Interviewer: What surface of the target does the binder cover?

Designer: The target is a bacterial 4Fe-4S ferredoxin-type domain-containing protein. Our antibody Fv covers a loop bearing lysine and arginine, a neighbouring loop of charged and hydrophobic residues, and part of a helix. All the structures and binding outcomes here are computed, not measured.

Interviewer: The target sequence is MTVQNKGIKVENCGKGRADWYLYTELCKGCGLCITKCPINKKGENCLQWSKEVGLYATPAVQPDPEKCIACGTCELLCPDSAIRIEKK

The starting antibody is VH: QVHLQQSGAELLRPGTSVKMSCKASGYTYDLAYIGWTKQRPGHGLEWIGDIDTLFGNPNYNEKFKGKATLTADKSSSTAYMQFSSLTSEDSAIYYCARDDLLTYYRGEAIYWGQGTSVTVSS VL: DIILTQDELSNPVTSGESVSISCRSSKSLRHSKDKNRLNWFLQRPGQSPQLLIYLASKRASGVSDRFSGSGSGTDFTLEISRVKAEDVGVYYCQQDLQIPYTFGGGTKLEIK

Folding the sequences together gives this model.
């Protein structure tokens, strides 16, 4: 029986406006979300490489919950459909 | 120094709507939430909702969904709150406040406007 | 919704004394690591609120060191040393852990 990572959850992103999820079993570690994050484009280190790993043992990603504004860009652009933003 | 200038006092009839404004100036960073808070005389403070200054995405206290509509115009640094179907319960002072997001080495800062008095006459 | 409860001060305060104002939360306000998402505001008569303390214990820019905040989880305290006439007003705690953000009922400070 194989046990897989259940994913990453970052609670209270955007000062309690959303929860952020990554399904690590789907994430191939491409880094597109980090490149396209609007907060990262403003020079902040919001969406970043995680200590957790994804499908190929490549680094997964996660946001800093205090910098994330829950805009949904990473969810929309992820080619693996591995990111979900749950608005409250 | 950050300054928030709110629109002037309003005297309104029940059943009408009102749109009030909050213009920000003197801020260094463009990334913030503009929040709205209701205060009735002798009552405390009640958070209505806010809107981010990057995408204009609003967030509402469920109590005010359908009642309040929050919008922002980035080019004029102005946020707006519209109240519909006014009743005497909407008579209050309404404050806007700017909550800057990028504070990890400057500290957090929340700046309040002067308030807009709304009176709904029966 | 997170409910914040503030006690009333039992008596007006003598100028120069110290006072403590309490705030209790229905839910822990602890966020990531050791951060507690609680703010303190002062509303002087006829004025808009002013931020005094953020993250439970950090003073906002320009706020006198006579103000200090403490506490964690569900119990928080604002301390005001050497109370002055300019400190008169209503003190509100506020949580910004999750929406809807909520305020305590306020604690009125009066000087006798």
């Amino acid at each position: 029986m194989t046990v897989q990572n259940k994913g990453i959850k970052v609670e209270n992103c955007g000062k309690g406006r959303a929860d952020w999820y990554l399904y690590t079993e789907l994430c191939k570690g491409c880094g597109l979300c980090i490149t396209k994050c609007p907060i990262n484009k403003k020079g902040e280190n919001c969406l970043q490489w995680s200590k957790e790993v994804g499908l190929y043992a490549t680094p997964a990603v996660q946001p800093d919950p205090e910098k994330c504004i829950a805009c949904g860009t990473c969810e929309l652009l992820c080619p693996d459909s591995a990111i979900r933003i749950e608005k409250k | 120094q950050v300054h928030l200038q709110q629109s002037g006092a309003e005297l309104l009839r029940p059943g009408t709507s009102v749109k009030m404004s909050c213009k920000a100036s003197g801020y260094t960073y463009d990334l913030a939430y503009i929040g709205w808070t209701k205060q009735r005389p002798g009552h405390g403070l009640e958070w209505i909702g806010d809107i981010d200054t990057l995408f204009g995405n609003p967030n509402y206290n469920e109590k005010f969904k359908g009642k309040a509509t929050l919008t922002a115009d980035k080019s004029s640094s102005t946020a707006y709150m519209q109240f519909s179907s006014l009743t005497s319960e909407d008579s209050a002072i309404y404050y806007c406040a700017r909550d800057d997001l990028l504070t990890y080495y400057r500290g957090e800062a929340i700046y309040w406007g002067q308030g807009t008095s709304v009176t709904v006459s029966s | 919704d997170i409910i914040l409860t503030q006690d009333e001060l039992s008596n007006p305060v003598t100028s120069g004394e110290s006072v403590s104002i309490s705030c209790r939360s229905s839910k822990s306000l602890r966020h990531s690591k050791d951060k507690n998402r609680l703010n303190w505001f002062l509303q002087r008569p006829g004025q808009s609120p002013q931020l005094l303390i953020y993250l439970a214990s950090k003073r906002a820019s320009g706020v006198s060191d006579r103000f200090s905040g403490s506490g964690s989880g569900t119990d928080f305290t604002l301390e005001i040393s050497r109370v002055k006439a300019e400190d008169v007003g209503v003190y509100y705690c506020q949580q910004d852990l999750q929406i809807p953000y909520t305020f305590g009922g306020g604690t009125k400070l009066e000087i006798k």

Numbering runs sequentially along each chain, without an antibody scheme, and each mutant is compared with the parent, the best design so far. Does light-chain H31V cost us anything in binding?

Designer: No, predicted binding holds about level, and the parent stays. In CDR-L1, light-chain His31 rests on target Pro65, whereas valine only grazes target Glu66. That suggests the histidine contact is dispensable.

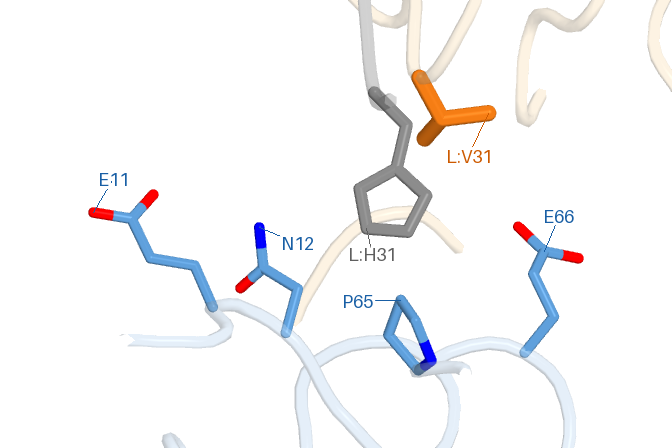
Light-chain H31V near target Pro65 and Glu66, with the old side chain gray, the new one orange and target residues blue. The close-ups each come from a single predicted structure, whose polar contacts are dashed; a bond that most other predictions lack is treated as absent in the text.

Interviewer: Would you expect light-chain L97D to destabilise the complex?

Designer: Yes, the complex is likely destabilised, so we keep leucine. This CDR-L3 residue brushes target Asn12, Lys15 and Gly16. Aspartate loses the touch on Asn12 and forms no salt bridge with Lys15. Such faint contacts don't really explain the decline.

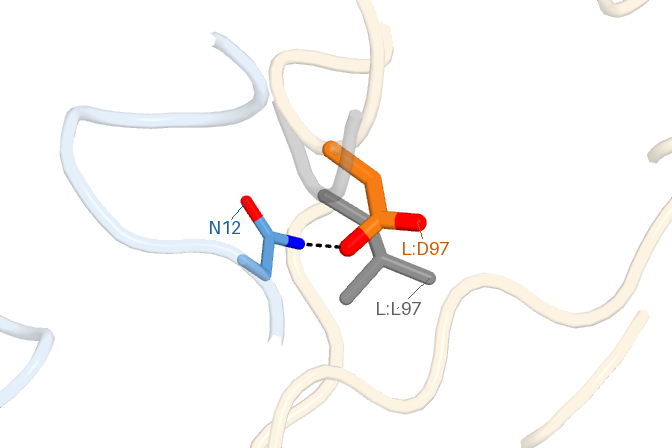
Light-chain L97D beside target Asn12.

Interviewer: Is heavy-chain T53L/D99E with light-chain H31V/N36Y an improvement over the parent?

Designer: Yes, a predicted improvement, and it becomes the parent. In CDR-H3, heavy-chain Glu99 keeps the salt bridge that aspartate makes with target Lys15. Light-chain Val31 again gives up target Pro65, while heavy-chain position 53 and light-chain position 36 make no lasting contact before or after. Elsewhere, heavy-chain Tyr104 gains packing on target Gly14, and heavy-chain Leu102 replaces Leu54 against target Lys42. No single edit can take the credit, though H31V alone is neutral.

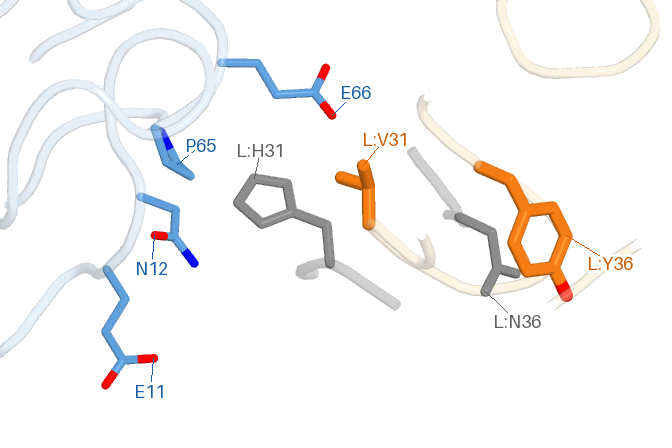
Light-chain H31V/N36Y, with target Glu11, Asn12, Pro65 and Glu66.

Interviewer: Does light-chain Y101W do anything to binding at all?

Designer: Yes, it weakens predicted binding, so tyrosine stays. From CDR-L3, light-chain Tyr101 lies against target Lys15 and hydrogen-bonds to its backbone and to target Arg17. Tryptophan packs against both residues but loses those bonds. I infer that this spot needs a well-placed hydroxyl more than a larger ring.

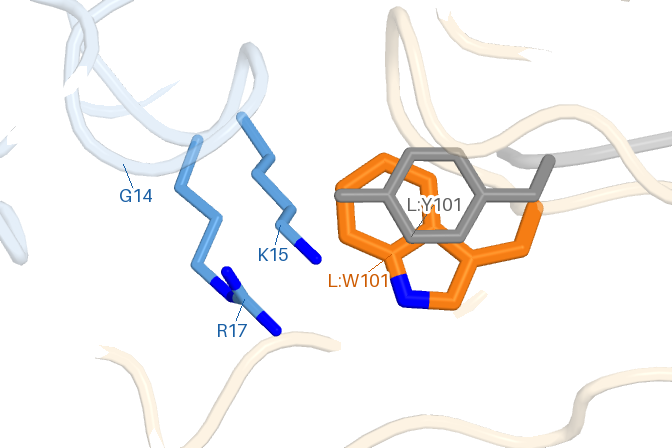
Light-chain Y101W beside target Gly14, Lys15 and Arg17.

Interviewer: What does heavy-chain Y33K/D50V with light-chain D96I/I99K do to binding?

Designer: It weakens predicted binding greatly, and we discard it. The mutant has no reliable docking arrangement, so I can only describe what is removed. Heavy-chain Asp50 and light-chain Asp96 form salt bridges with target Arg17 and Lys15, respectively, while heavy-chain Tyr33 and light-chain Ile99 both pack against Arg17. Removing acids and adding lysines opposite a basic loop plausibly turns attraction into repulsion.

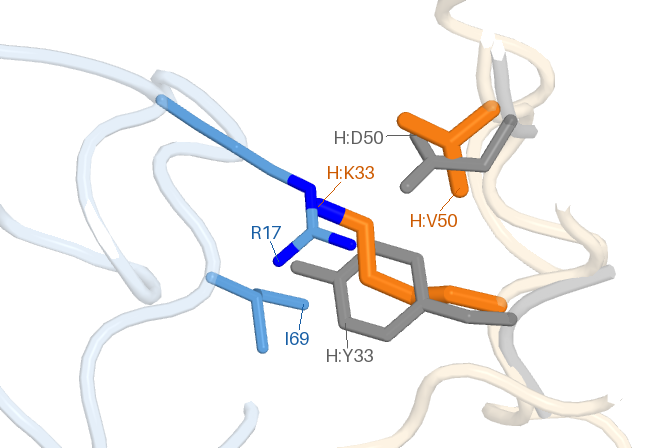
Heavy-chain Y33K/D50V near target Arg17 and Ile69, with the mutant laid onto the parent's pose.

Interviewer: Does heavy-chain F55P cost us any binding?

Designer: Yes, some predicted binding is lost, and phenylalanine stays. In CDR-H2, its ring spans a hydrophobic patch made of target Pro38, Ile69 and Cys71. Proline reaches only Cys71. New salt bridges appear elsewhere but apparently don't compensate for the reduced coverage, and proline may also constrain the loop.

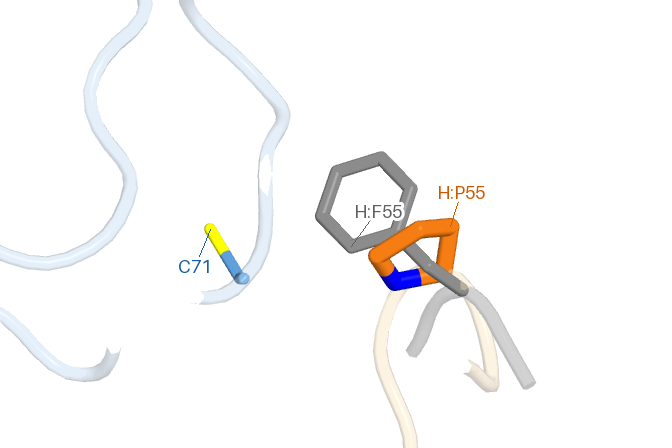
Heavy-chain F55P beside target Cys71, with the parent laid onto the new pose.

Interviewer: Would you expect heavy-chain Y104E with light-chain K58N/I99L/Y101W to destabilise the complex?

Designer: Yes, it is likely much less stable, so the parent stands. In CDR-H3, heavy-chain Tyr104 packs on target Gly14 and Lys15 and hydrogen-bonds to the backbone of target Glu66 and Cys68. Glutamate gives all that up and merely skims target Glu44. Light-chain Leu99 keeps target Arg17 but loses Lys88, and light-chain position 58 remains out of contact. Y101W, already unfavourable alone, again loses its hydrogen bonds, so I can't blame the glutamate for everything.

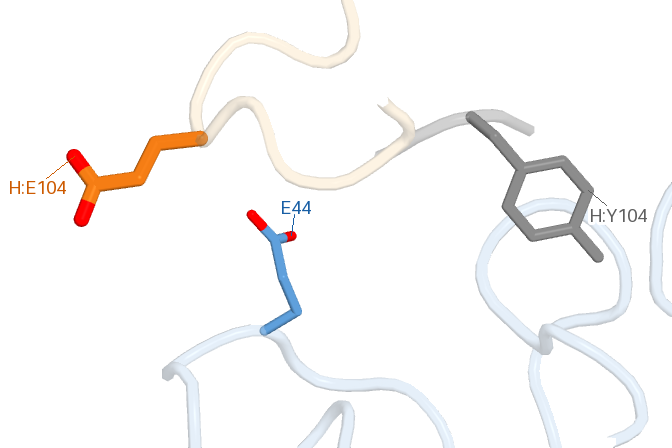
Heavy-chain Y104E near target Glu44, with the parent laid onto the new pose.

Interviewer: Is heavy-chain Y104F an improvement over the parent?

Designer: Yes, it is predicted to bind better, and we carry it forward. Phenylalanine keeps the packing on target Gly14 and Lys15 while dropping the hydrogen bonds to the backbone of target Glu66 and Cys68. The ring seems to be what matters. Perhaps those bonds don't repay the cost of stripping water from the hydroxyl, though the contacts alone don't explain the gain.

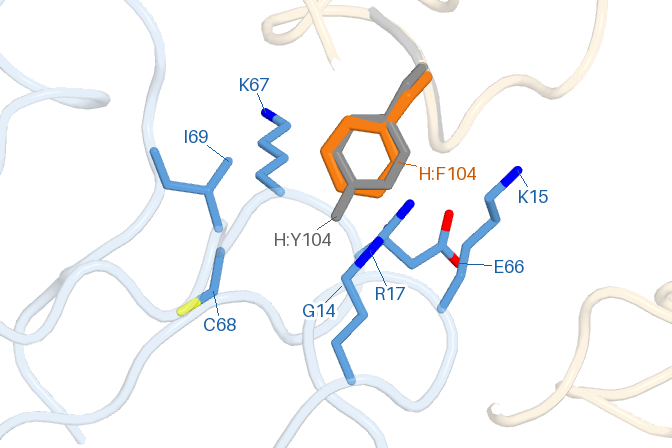
Heavy-chain Y104F among target Gly14, Lys15, Arg17 and Glu66 through Ile69.

Interviewer: Does heavy-chain F104S do anything to binding?

Designer: Yes, it sharply weakens predicted binding, so we retain phenylalanine. Serine leaves target Gly14 and Lys15 and instead hydrogen-bonds to target Glu44 and Lys67. Its neighbour, heavy-chain Tyr105, also loses its packing on target Glu66 and Lys67. The ring probably helps seat CDR-H3 in a way that new polar contacts can't replace.

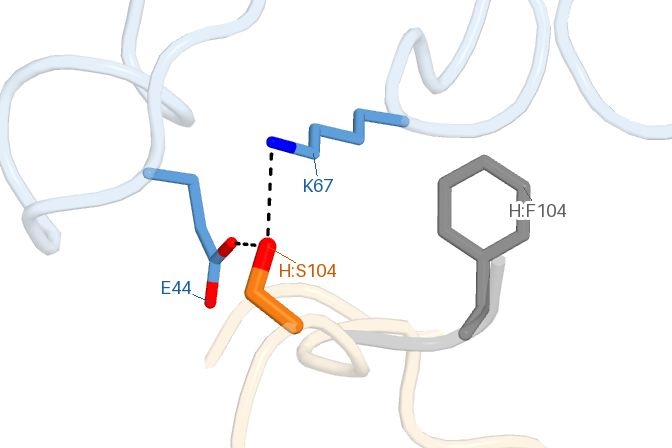
Heavy-chain F104S with target Glu44 and Lys67, with the parent laid onto the new pose.

Interviewer: What does heavy-chain P58N/L102V/F104I with light-chain D96N do to binding?

Designer: It weakens predicted binding severely, and the parent stays. Heavy-chain Ile104 sits against target Lys42 and Glu44, away from the ring's site on Gly14 and Lys15. Heavy-chain Val102 loses target Lys42, and heavy-chain Asn58 lacks the backbone hydrogen bond that proline makes with target Lys87. Neutral light-chain Asn96 can't keep the salt bridge to target Lys15. Any of these losses could contribute.

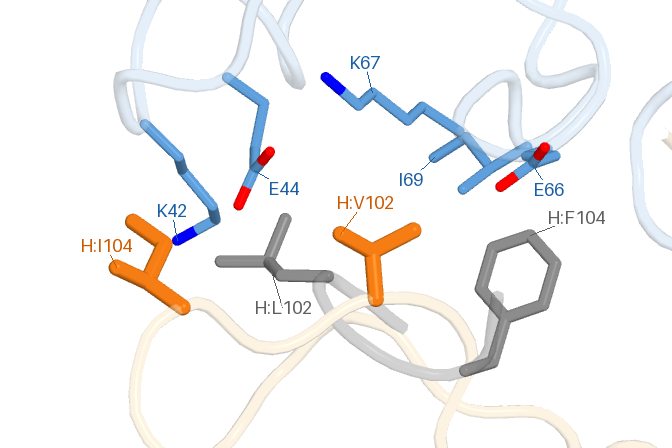
Heavy-chain F104I/L102V near target Lys42, Glu44, Glu66, Lys67 and Ile69, with the parent laid onto the new pose.

Interviewer: Does heavy-chain D50R/P58M/Y105W with light-chain L97E cost us anything?

Designer: Yes, a great deal of predicted binding, so we drop it. No trustworthy pose emerges. In the parent, heavy-chain Asp50 pairs with target Arg17, and arginine would put like charges together there. The other edits alter heavy-chain Pro58 at target Lys87, heavy-chain Tyr105 at target Glu66 and Lys67, and light-chain Leu97, whose backbone now bonds to target Gly16. The charge reversal is a plausible cause, but it isn't isolated.

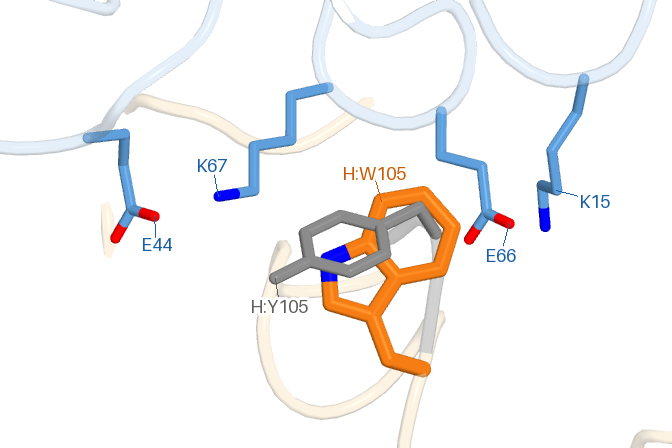
Heavy-chain Y105W near target Lys15, Glu44, Glu66 and Lys67, with the mutant laid onto the parent's pose.

Interviewer: Would you expect heavy-chain L31W/Y33F/Y105F with light-chain D96E to destabilise the complex?

Designer: Yes, it is likely destabilised substantially, and none of these edits is kept. Yet most contacts survive. In CDR-H1, heavy-chain Trp31 keeps target Lys42 and adds Pro38, and heavy-chain Phe33 still lies on target Arg17 and Ile69. Light-chain Glu96 still pairs with target Lys15. Heavy-chain Phe105 does lose target Lys67, and light-chain Leu97 loses its backbone bond to target Gly16, but that hardly accounts for so large a fall.

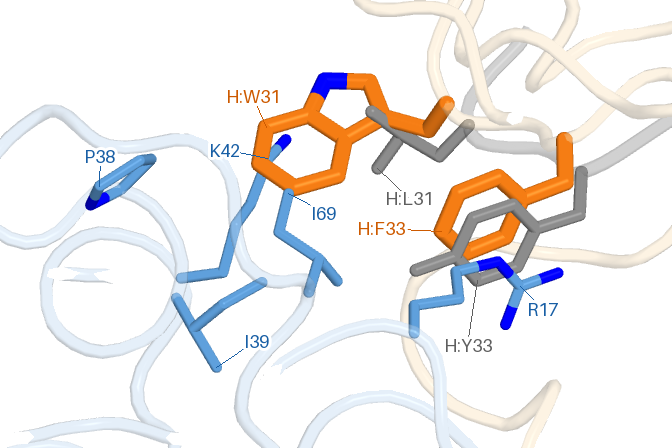
Heavy-chain L31W/Y33F with target Arg17, Pro38, Ile39, Lys42 and Ile69.

Interviewer: Is heavy-chain Y105D an improvement over the parent?

Designer: No, it's predicted to be a large step backward, so tyrosine remains. The CDR-H3 ring lies against target Glu66 and Lys67, whose side chains offer nonpolar stems beneath their charged tips. Aspartate loses that packing and ends up near target Glu44, another negative charge. Heavy-chain Phe104 also slips off target Gly14. Lost packing and repulsion probably both contribute.

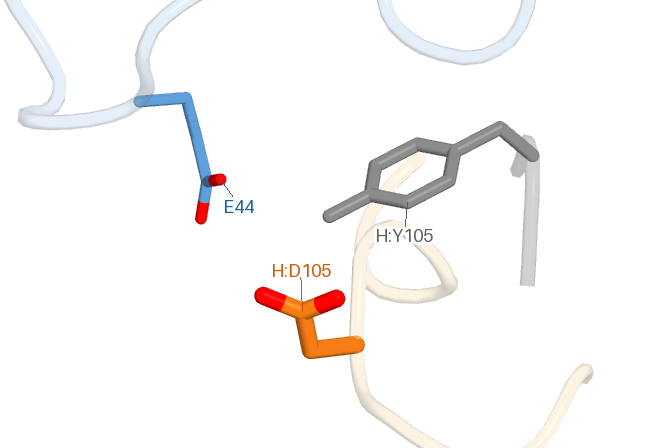
Heavy-chain Y105D near target Glu44, with the parent laid onto the new pose.

Interviewer: Does heavy-chain Y105V do anything to binding?

Designer: Yes, it weakens predicted binding, though less than aspartate does, and the parent stands. Valine also loses target Glu66 and Lys67, only brushing Glu44, and heavy-chain Phe55 comes off target Pro38 and Ile69. Since an uncharged replacement suffers too, tyrosine's size and shape seem to matter, with a negative charge adding a further penalty.

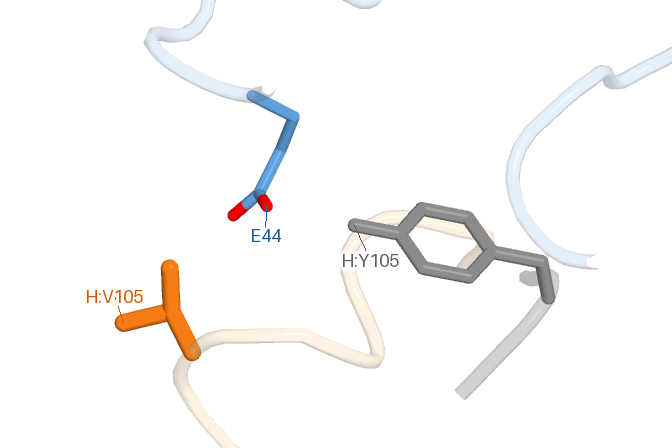
Heavy-chain Y105V near target Glu44, with the parent laid onto the new pose.

Interviewer: What does heavy-chain D50Y/F55I/P58Y with light-chain D96N do to binding?

Designer: It greatly weakens predicted binding, and we set it aside. The complex has no dependable pose. The edits remove the acids facing target Arg17 and Lys15, the ring covering target Pro38, Ile69 and Cys71, and the proline beside target Lys87. Every mutant replacing heavy-chain Asp50 lacks a reliable pose, which suggests it is an anchor, although each carries other edits.

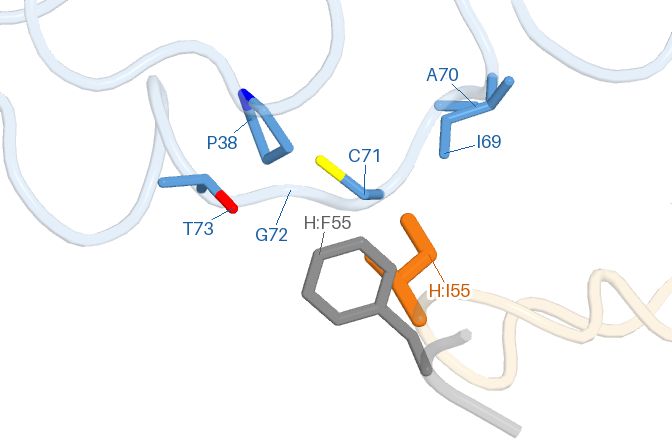
Heavy-chain F55I near target Pro38 and Ile69 through Thr73, with the mutant laid onto the parent's pose.

Interviewer: Which design comes out best overall?

Designer: The one with heavy-chain T53L/D99E/Y104F and light-chain H31V/N36Y. It is predicted to bind far better than the starting antibody, with a confidently modelled interface.

Its sequence is VH: QVHLQQSGAELLRPGTSVKMSCKASGYTYDLAYIGWTKQRPGHGLEWIGDIDLLFGNPNYNEKFKGKATLTADKSSSTAYMQFSSLTSEDSAIYYCAREDLLTFYRGEAIYWGQGTSVTVSS VL: DIILTQDELSNPVTSGESVSISCRSSKSLRVSKDKYRLNWFLQRPGQSPQLLIYLASKRASGVSDRFSGSGSGTDFTLEISRVKAEDVGVYYCQQDLQIPYTFGGGTKLEIK

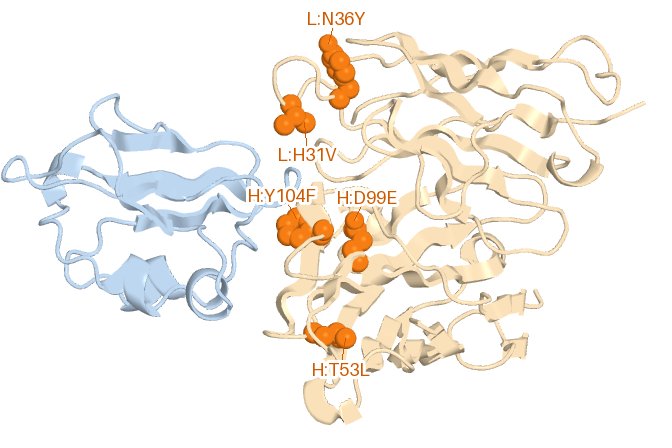
The whole final complex, with the target pale blue, the binder pale orange and the side chains that differ from the start as orange spheres.

Interviewer: So what does this target want from a binder?

Designer: The predictions favour acids facing its basic loop: heavy-chain Asp50 for target Arg17, and heavy-chain Glu99 and light-chain Asp96 for target Lys15. That evidence comes from combined edits. Single edits support a set of aromatic side chains: heavy-chain Phe104 on target Gly14 and Lys15, heavy-chain Tyr105 on target Glu66 and Lys67, heavy-chain Phe55 over target Pro38, Ile69 and Cys71, and light-chain Tyr101 hydrogen-bonding to target Lys15 and Arg17.

They disfavour swapping those rings for small side chains, putting tryptophan at light-chain position 101, and placing aspartate at heavy-chain position 105 or light-chain position 97. Removing acids or adding positive charge opposite the basic loop also looks risky. Extra hydrogen bonds are no guarantee of better predicted binding, since heavy-chain position 104 does best with a plain ring that makes none.